Q: The target is a DUF4364 domain-containing protein from Bacillota.

Target sequence: MTTIFKLYKLIVLYMLDCIDFPLTTSQISEFILEQGYTDYFKLQQAVGELAEDGLIRRDSTHNRTLYYLTDEGEKTILLFKNDISPDIRKDIQTFLKNKKYELKNEFSVRSDYYLNSANEYNVRCQIMEQGLPLIDLTVSVPTKAEASTIANNWSVRNQEIYASVMKSLLR

Starting minibinder: MRVEVERLPRDRLRVTVTQDGPGAIRLSVVVPADGSGPARLSLDLRADASPEAVRRVLEAARRAIREAWAAQ

Structure prediction before any mutation:
């Protein structure tokens, strides 16, 4: 039990060290569950203790919590990565390699909607790059149903829309 | 329709195109002054903005960007 808890902490640190963007608890747990490590509450406790110890940083934005590796976390995993078996390290790298584009895309593409002062809905659709919006689109629509549709379509059509606007601006 | 061009720190340009009234549109584009690298953009529009109005705003921004780059 104590040994598996330490392993969860090292896995979390190693996953974040292998990539250059943050992850949600859900994304981290996807690997743990695929490998048959089924104690989700132990994983959440491990993530909480890593944050309390300053090894990862919690950022609750856009209706989700993101976890970043800190400098101290990077130093820690450098010292202890060999306490993770080579097979587990390889499995982590394979999972991240296969999922890297999908995981990064989920972090970067954001949408939400809210009421504005005219009692209509603003839908805000973003592609984030390096913490700043690459595109920041706001559309005002009269109904919640329209707003929800636009926000949901952004997850699929964001690259197409960005490319179309850039084509118009730069050609 | 209003078109504004502003020089920003780190050799960047901001082009802002504003169309007031029904179907209002506000477009802001930040580009490197030397034409290198990606543009960053912000676009506020109402859904009842006509496709023709959106096209005019985009073309005005395009012209302003090209003119600013040519002045470099």
């Amino acid at each position: 039990m104590t040994t598996i808890f330490k392993l969860y902490k090292l896995i979390v640190l190693y996953m974040l060290d292998c990539i250059d963007f943050p992850l949600t608890t859900s994304q981290i747990s996807e690997f743990i569950l695929e490998q048959g490590y089924t104690d989700y509450f132990k994983l959440q406790q491990a993530v909480g203790e890593l944050a309390e110890d300053g090894l990862i940083r919690r950022d609750s934005t856009h209706n989700r919590t993101l976890y970043y590796l800190t400098d101290e976390g990077e130093k820690t995993i450098l010292l202890f990565k060999n306490d993770i078996s080579p097979d587990i390290r390889k499995d982590i790298q394979t999972f991240l390699k296969n999922k890297k584009y999908e995981l990064k895309n989920e972090f970067s593409v954001r949408s939400d909607y809210y009421l504005n002062s005219a009692n209509e809905y603003n839908v805000r659709c973003q592609i984030m790059e390096q913490g700043l919006p690459l595109i920041d689109l706001t559309v005002s629509v009269p109904t919640k149903a329209e707003a929800s549709t636009i926000a949901n379509n952004w997850s699929v059509r964001n690259q197409e829309i960005y490319a179309s606007v850039m084509k118009s601006l730069l050609r | 329709m209003r078109v504004e061009v502003e020089r920003l720190p780190r050799d960047r340009l901001r082009v802002t195109v504003t169309q007031d009234g029904p179907g209002a549109i506000r477009l802001s584009v930040v580009v490197p002054a030397d034409g290198s690298g990606p543009a960053r953009l912000s676009l506020d529009l109402r859904a009842d903005a006509s496709p023709e109005a959106v096209r005019r705003v985009l073309e005005a921004a395009r012209r302003a960007i090209r003119e600013a780059w040519a002045a470099q």

All structures and changes in binding here are computed predictions, unconfirmed by measurement.

How does binding respond to mutating the binder's alanine 47 to isoleucine and leucine 58 to alanine?

A: Predicted binding is impaired. In the starting binder, loop residue Ala47 hydrogen-bonds backbone to backbone with target Ser140, and Leu58, on the helix, rests against target Leu169. The variant cannot be placed reliably, so its contacts are unknown and neither mutation can be singled out. Both are dropped.

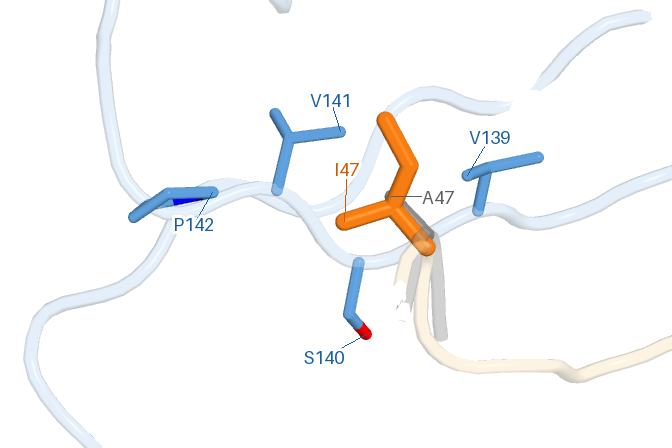
Alanine 47 to isoleucine near target Ser140, with the old side chain gray, the new one orange and target residues blue. Dashes in these pictures mark polar contacts in a single prediction; some don't hold up in repeat predictions, and the text doesn't count them.

Q: How does leucine 43 to tyrosine compare with the starting design?

A: It probably underperforms. Leu43, on the binder's fourth strand, pairs its backbone with target Asp136 and Thr138 and packs against target Leu137. No dependable arrangement emerges with tyrosine, whose large, polar-tipped ring may not fit this hydrophobic spot. Leucine stays.

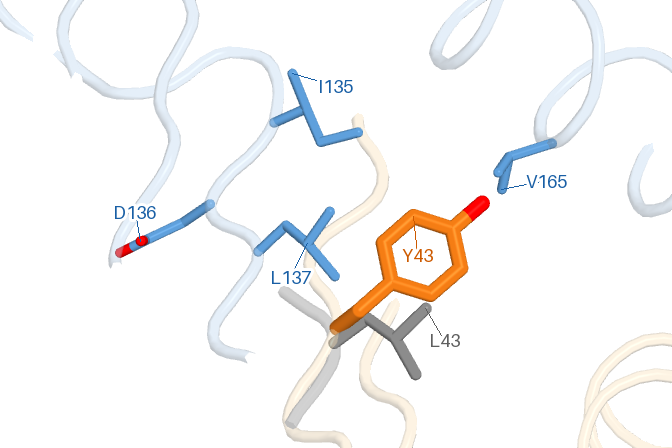
Leucine 43 to tyrosine, overlaid on the earlier pose beside target Leu137.

Q: Will the target be bound less tightly after leucine 41 to tyrosine and serine 42 to asparagine?

A: Yes, less tightly, by prediction. Binder Leu41 extends the strand pairing to target Leu134 and Asp136 and nestles among target Ile135, Val165 and Met166. Binder Ser42 hydrogen-bonds to the backbone of target Asp136. The variant's position is uncertain; tyrosine may crowd the hydrophobic patch, though asparagine could also contribute. Neither is kept.

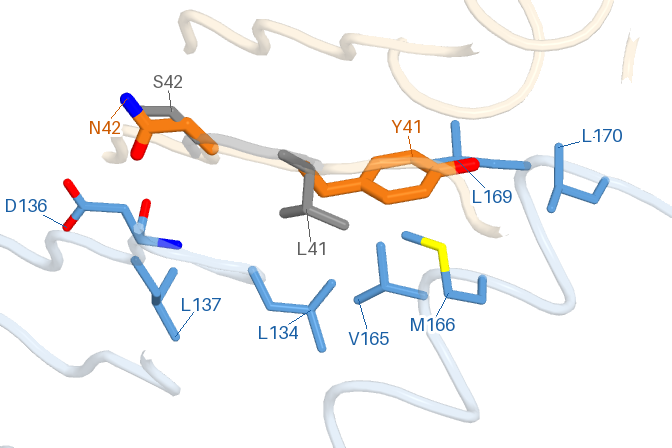
Leucine 41 to tyrosine and serine 42 to asparagine, overlaid on the earlier pose near target Asp136, Val165 and Met166.

Q: Is valine 29 to tryptophan with arginine 62 to glutamine an improvement or a regression?

A: A predicted regression, so both are dropped. Val29, on the binder's third strand, and Arg62, on its helix, both lean on target Leu169. Tryptophan may be too bulky there, but the mutations come together and yield no trustworthy complex to inspect.

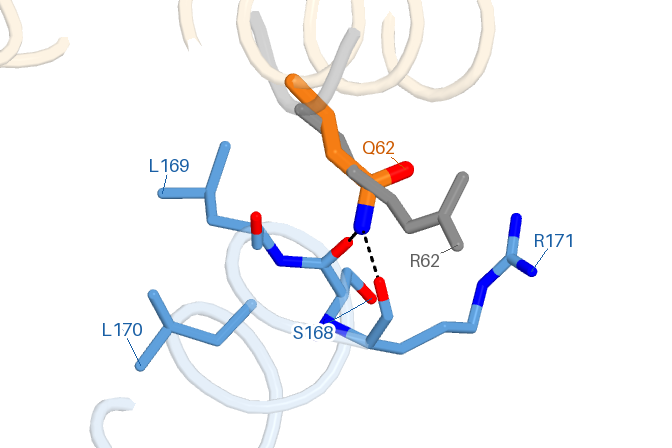
Arginine 62 to glutamine near target Leu169 and Arg171.

Q: What is the binding outcome of valine 29 to alanine with leucine 41 to phenylalanine?

A: Binding is expected to be impaired. This step shrinks a side chain touching target Leu169 and enlarges one touching target Ile135, Val165 and Met166. The new contacts are unresolved, but a rigid ring may be poor compensation for lost aliphatic packing. The starting design stands.

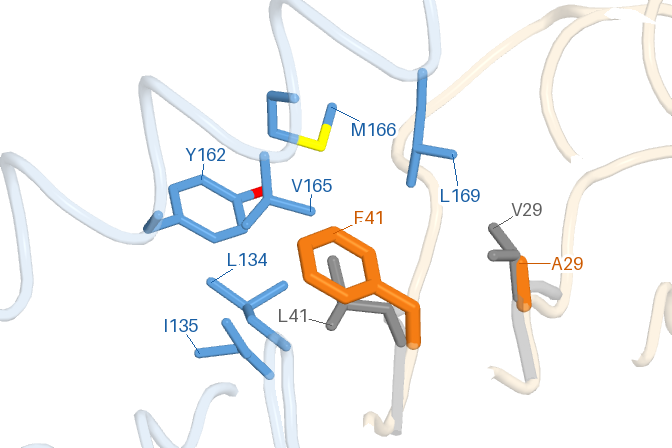
Leucine 41 to phenylalanine and valine 29 to alanine near target Val165, Met166 and Leu169.

Q: How does leucine 45 to lysine with alanine 61 to valine compare with the best design so far?

A: It probably falls short, and is set aside. Binder Leu45 pairs its backbone with target Thr138 and Ser140 and lies against target Val139, while Ala61 on the helix only grazes target Leu169. The variant has no clear placement. A charge beside valine may be unfavorable, although this step does not isolate lysine.

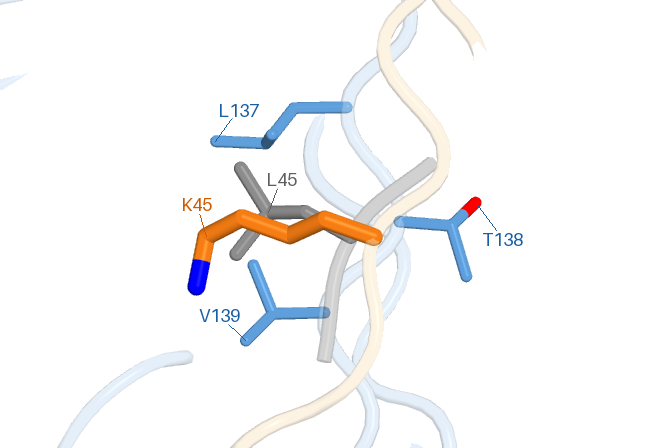
Leucine 45 to lysine, overlaid on the earlier pose beside target Val139.

Q: Does binding weaken with arginine 40 to valine, serine 42 to histidine and tryptophan 69 to methionine?

A: Yes, it is predicted to weaken. Binder Arg40 hydrogen-bonds to the target backbone at Leu132 and Pro133, as binder Ser42 does at Asp136. Trp69, on the binder's helix, covers target Leu170. With no reliable model of the new complex, the loss cannot be divided among the mutations, and none is kept.

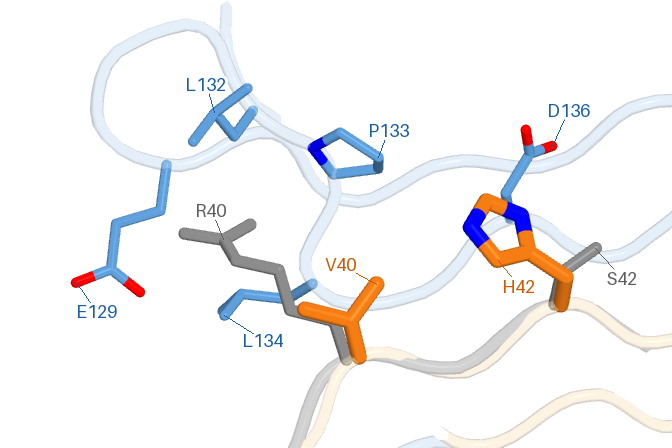
Arginine 40 to valine and serine 42 to histidine near target Leu132, Pro133 and Asp136.

Q: Is proline 38 to alanine with arginine 62 to serine an improvement or a regression?

A: Neither; it is predicted to perform on par. The binder's loop residue Pro38 brushes target Leu134 and Tyr162, whereas alanine makes no lasting contact. Binder Ser62 still touches target Leu169 and adds hydrogen bonding to its backbone, which may let it stand in for arginine. The starting design is retained.

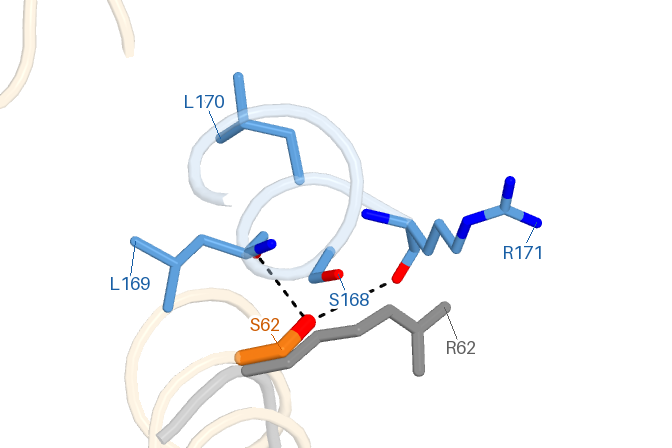
Arginine 62 to serine beside target Leu169.

Q: What does leucine 45 to serine do to binding?

A: It impairs predicted binding and leaves the binder's placement uncertain. Serine is too small and polar to mimic leucine against target Val139, and it may also support the paired strand less well. Leucine remains.

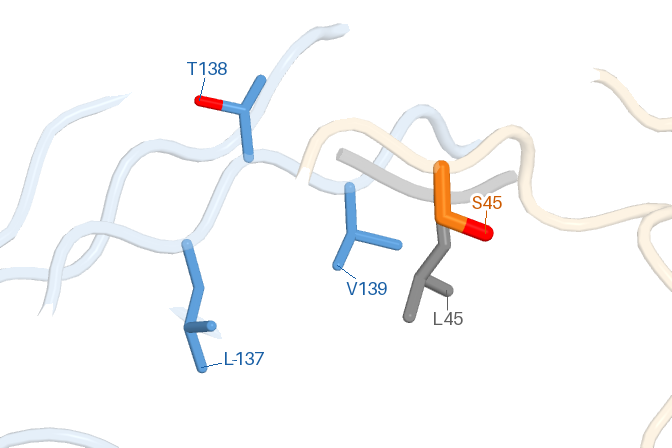
Leucine 45 to serine near target Thr138 and Val139.

Q: How does leucine 41 to valine with leucine 43 to methionine measure up?

A: It probably outperforms the starting design by a wide margin, and becomes the best design so far. Both positions keep their backbone pairing. Binder Val41 still meets target Val165 and Met166 but exchanges Ile135 for Leu169, and binder Met43 keeps the contact with target Leu137.

Elsewhere, binder Ala39 and Ser42 lose their hydrogen bonds to target Tyr162 and Asp136, and binder Leu45 comes away from target Val139. Strand-favoring valine and flexible methionine may seat the strand well enough to outweigh this, but neither earns the credit alone.

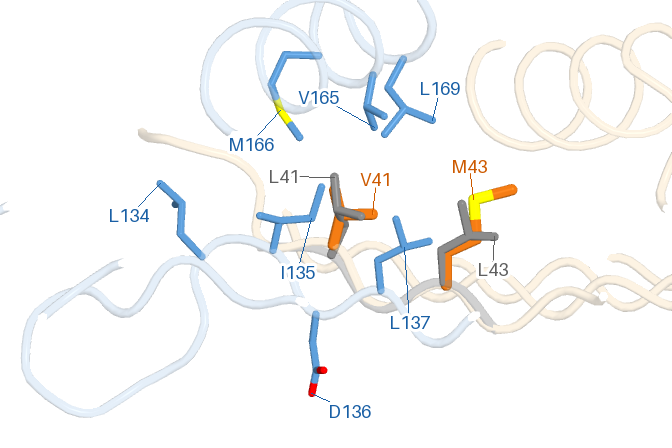
Leucine 41 to valine and leucine 43 to methionine near target Leu137, Val165, Met166 and Leu169.

Q: Will the target be held less tightly after leucine 27 to threonine and isoleucine 65 to leucine?

A: Yes, far less tightly in the prediction, so both are dropped. Leu27, on the binder's third strand, and Ile65, on its helix, only skim target Leu169, and their replacements make no consistent contact. Such faint contacts do not explain the loss; the binder's own core may be disturbed.

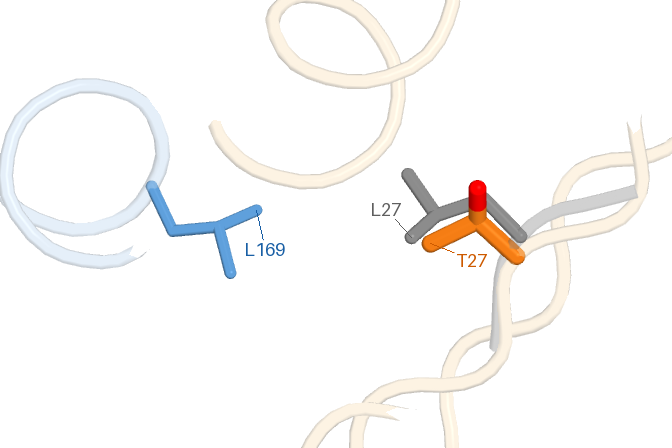
Leucine 27 to threonine near target Leu169.

Q: Is arginine 46 to tyrosine with leucine 58 to tyrosine a gain or a regression?

A: A large predicted regression, with no credible bound arrangement. Binder Arg46 forms a salt bridge with target Glu120, which neutral tyrosine cannot replace. Binder Leu58 now fits against target Ser168 and Leu169, where a ring may be too large. Either could be responsible, and neither is kept.

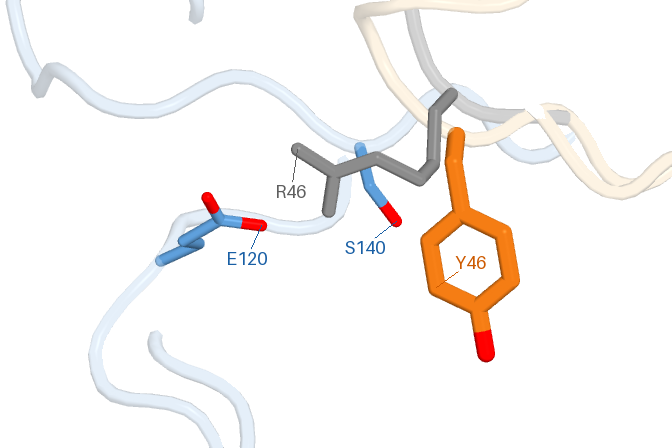
Arginine 46 to tyrosine, overlaid on the earlier pose near target Glu120 and Ser140.

Q: How does binding fare with arginine 46 to lysine and leucine 58 to aspartate?

A: It is predicted to be severely impaired, and the pair is discarded. Lysine preserves the charge that complements target Glu120, though with shorter reach, while aspartate puts a charge where leucine meets target Leu169. That makes aspartate the likelier cause, but it is not tested alone and the new contacts are unknown.

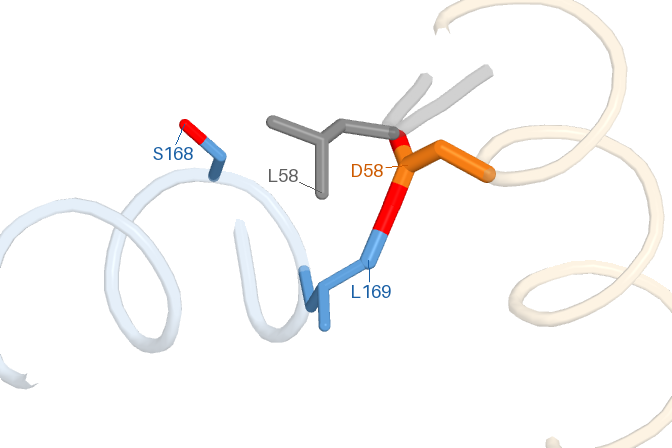
Leucine 58 to aspartate near target Ser168 and Leu169.

Q: How does glycine 23 to alanine compare with the best design so far?

A: It probably outperforms it, and is carried forward. Neither residue in this binder loop holds any steady contact with the target, so contacts do not explain the gain. Alanine might make the loop less flexible.

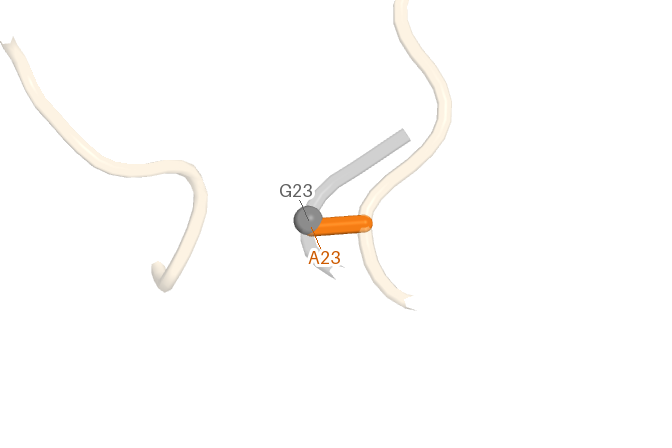
Glycine 23 to alanine, with no target residue close enough to draw.

Q: Will binding be looser after serine 36 to lysine, proline 38 to isoleucine and aspartate 44 to glutamate?

A: No, it is expected to be tighter, and all three are adopted. The binder's loop position 36 has no stable target contact before or after. Binder Ile38 lightly touches target Glu129 and Leu134, where proline brushed Leu134 and Tyr162. On the binder's strand, the longer Glu44 settles against target Thr138, which aspartate hardly reached. That may help, but no mutation is isolated.

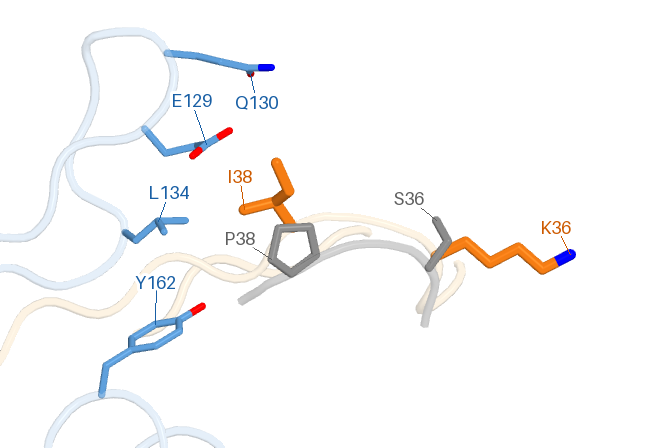
Proline 38 to isoleucine and serine 36 to lysine, shown with target Glu129, Leu134 and Tyr162.

Q: Is methionine 43 to arginine an improvement or a regression?

A: A large predicted regression, so methionine stays. It lies against target Leu137, whereas the arginine variant finds no convincing position. Together with the tyrosine result, this suggests that the site needs a nonpolar side chain of moderate size.

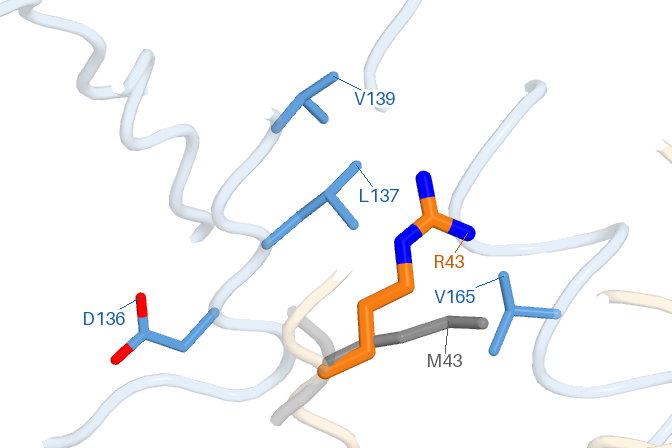
Methionine 43 to arginine, overlaid on the earlier pose near target Leu137, Val139 and Val165.

Q: What happens to binding with arginine 40 to serine?

A: Predicted binding is essentially unchanged. Binder Arg40 hydrogen-bonds to the backbone of target Glu129, Leu132 and Pro133, while serine merely grazes target Pro133 and Leu134. Binder Met43 also loses target Leu137, but binder Ile38 gains packing against target Met166, Leu169 and Leu170, which may compensate. Arginine is retained.

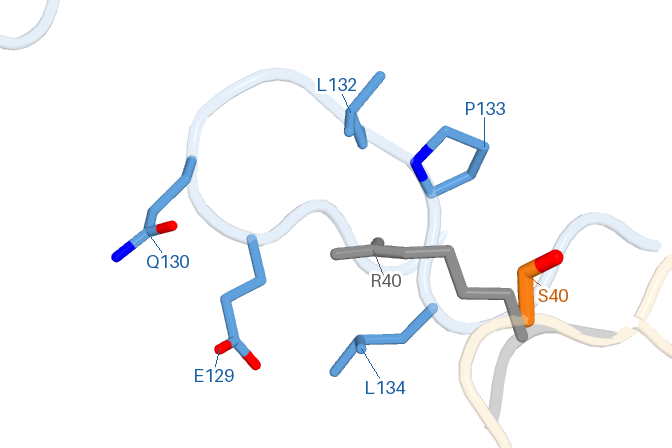
Arginine 40 to serine near target Glu129, Leu132 and Pro133.

Q: How do valine 31 to proline, leucine 45 to isoleucine and arginine 62 to glutamate together compare with the best design so far?

A: They probably underperform it badly, and are dropped. Binder Val31 just reaches target Leu170, binder Leu45 pairs with target Thr138 and Ser140, and binder Arg62 lies against target Leu169 and Arg171, hydrogen-bonding to the latter's backbone. The new interface is undetermined. Proline lacks a backbone NH and may disrupt the third strand, and glutamate cannot donate hydrogen bonds as arginine does, but the three effects are inseparable.

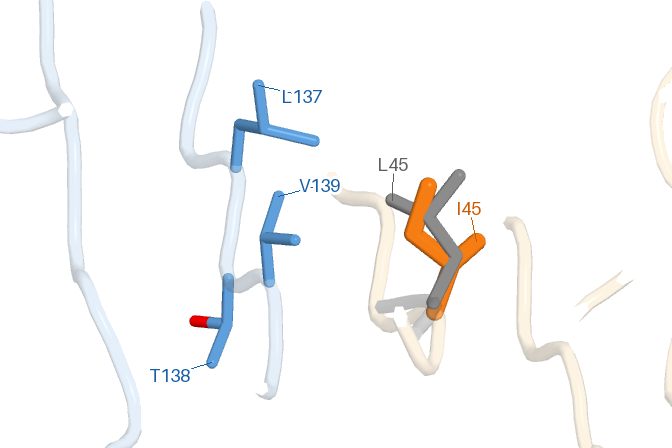
Leucine 45 to isoleucine near target Thr138 and Val139.

Q: Which design is best overall?

A: The one combining glycine 23 to alanine, serine 36 to lysine, proline 38 to isoleucine, leucine 41 to valine, leucine 43 to methionine and aspartate 44 to glutamate. It is predicted to bind far better than the start, with a confidently modelled interface.

Final sequence: MRVEVERLPRDRLRVTVTQDGPAAIRLSVVVPADGKGIARVSMELRADASPEAVRRVLEAARRAIREAWAAQ

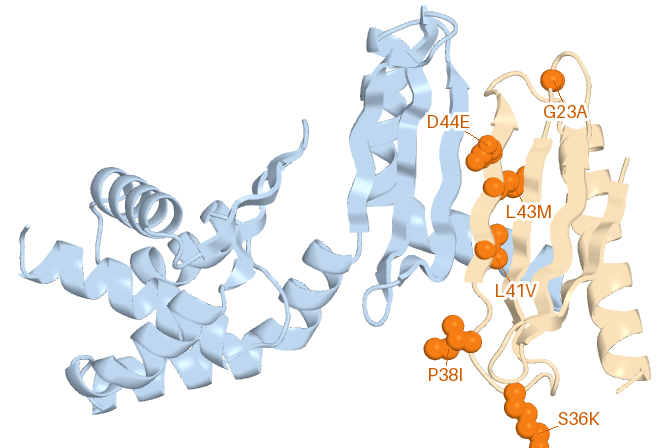
The whole final complex, with the target pale blue, the binder pale orange and side chains that differ from the start as orange spheres.

Q: What does this target want from a binder?

A: The predictions favor a strand whose backbone, at binder positions 41, 43, 45 and 47, pairs with the target from Leu134 to Ser140. Moderately sized nonpolar side chains suit it: Val41 together with Met43, and Leu45. The binder's Val29, Leu58, Arg62, Ile65 and Trp69 add largely hydrophobic packing around Leu169 and Leu170 on the target's helix.

Long polar side chains complete the interface, with binder Glu44 against target Thr138, binder Arg46 bridging to target Glu120, and binder Arg40 reaching the target backbone. Serine appears tolerated at binder position 40 and, in one early combination, at 62.

The predictions disfavor tyrosine or arginine at binder position 43 and serine at 45. Combined mutations warn less directly against aromatic rings at 41, replacing Val29, Arg46 or Leu58, and altering Leu27 with Ile65. Positions away from the target also deserve attention, as the predicted gain from binder Ala23 shows.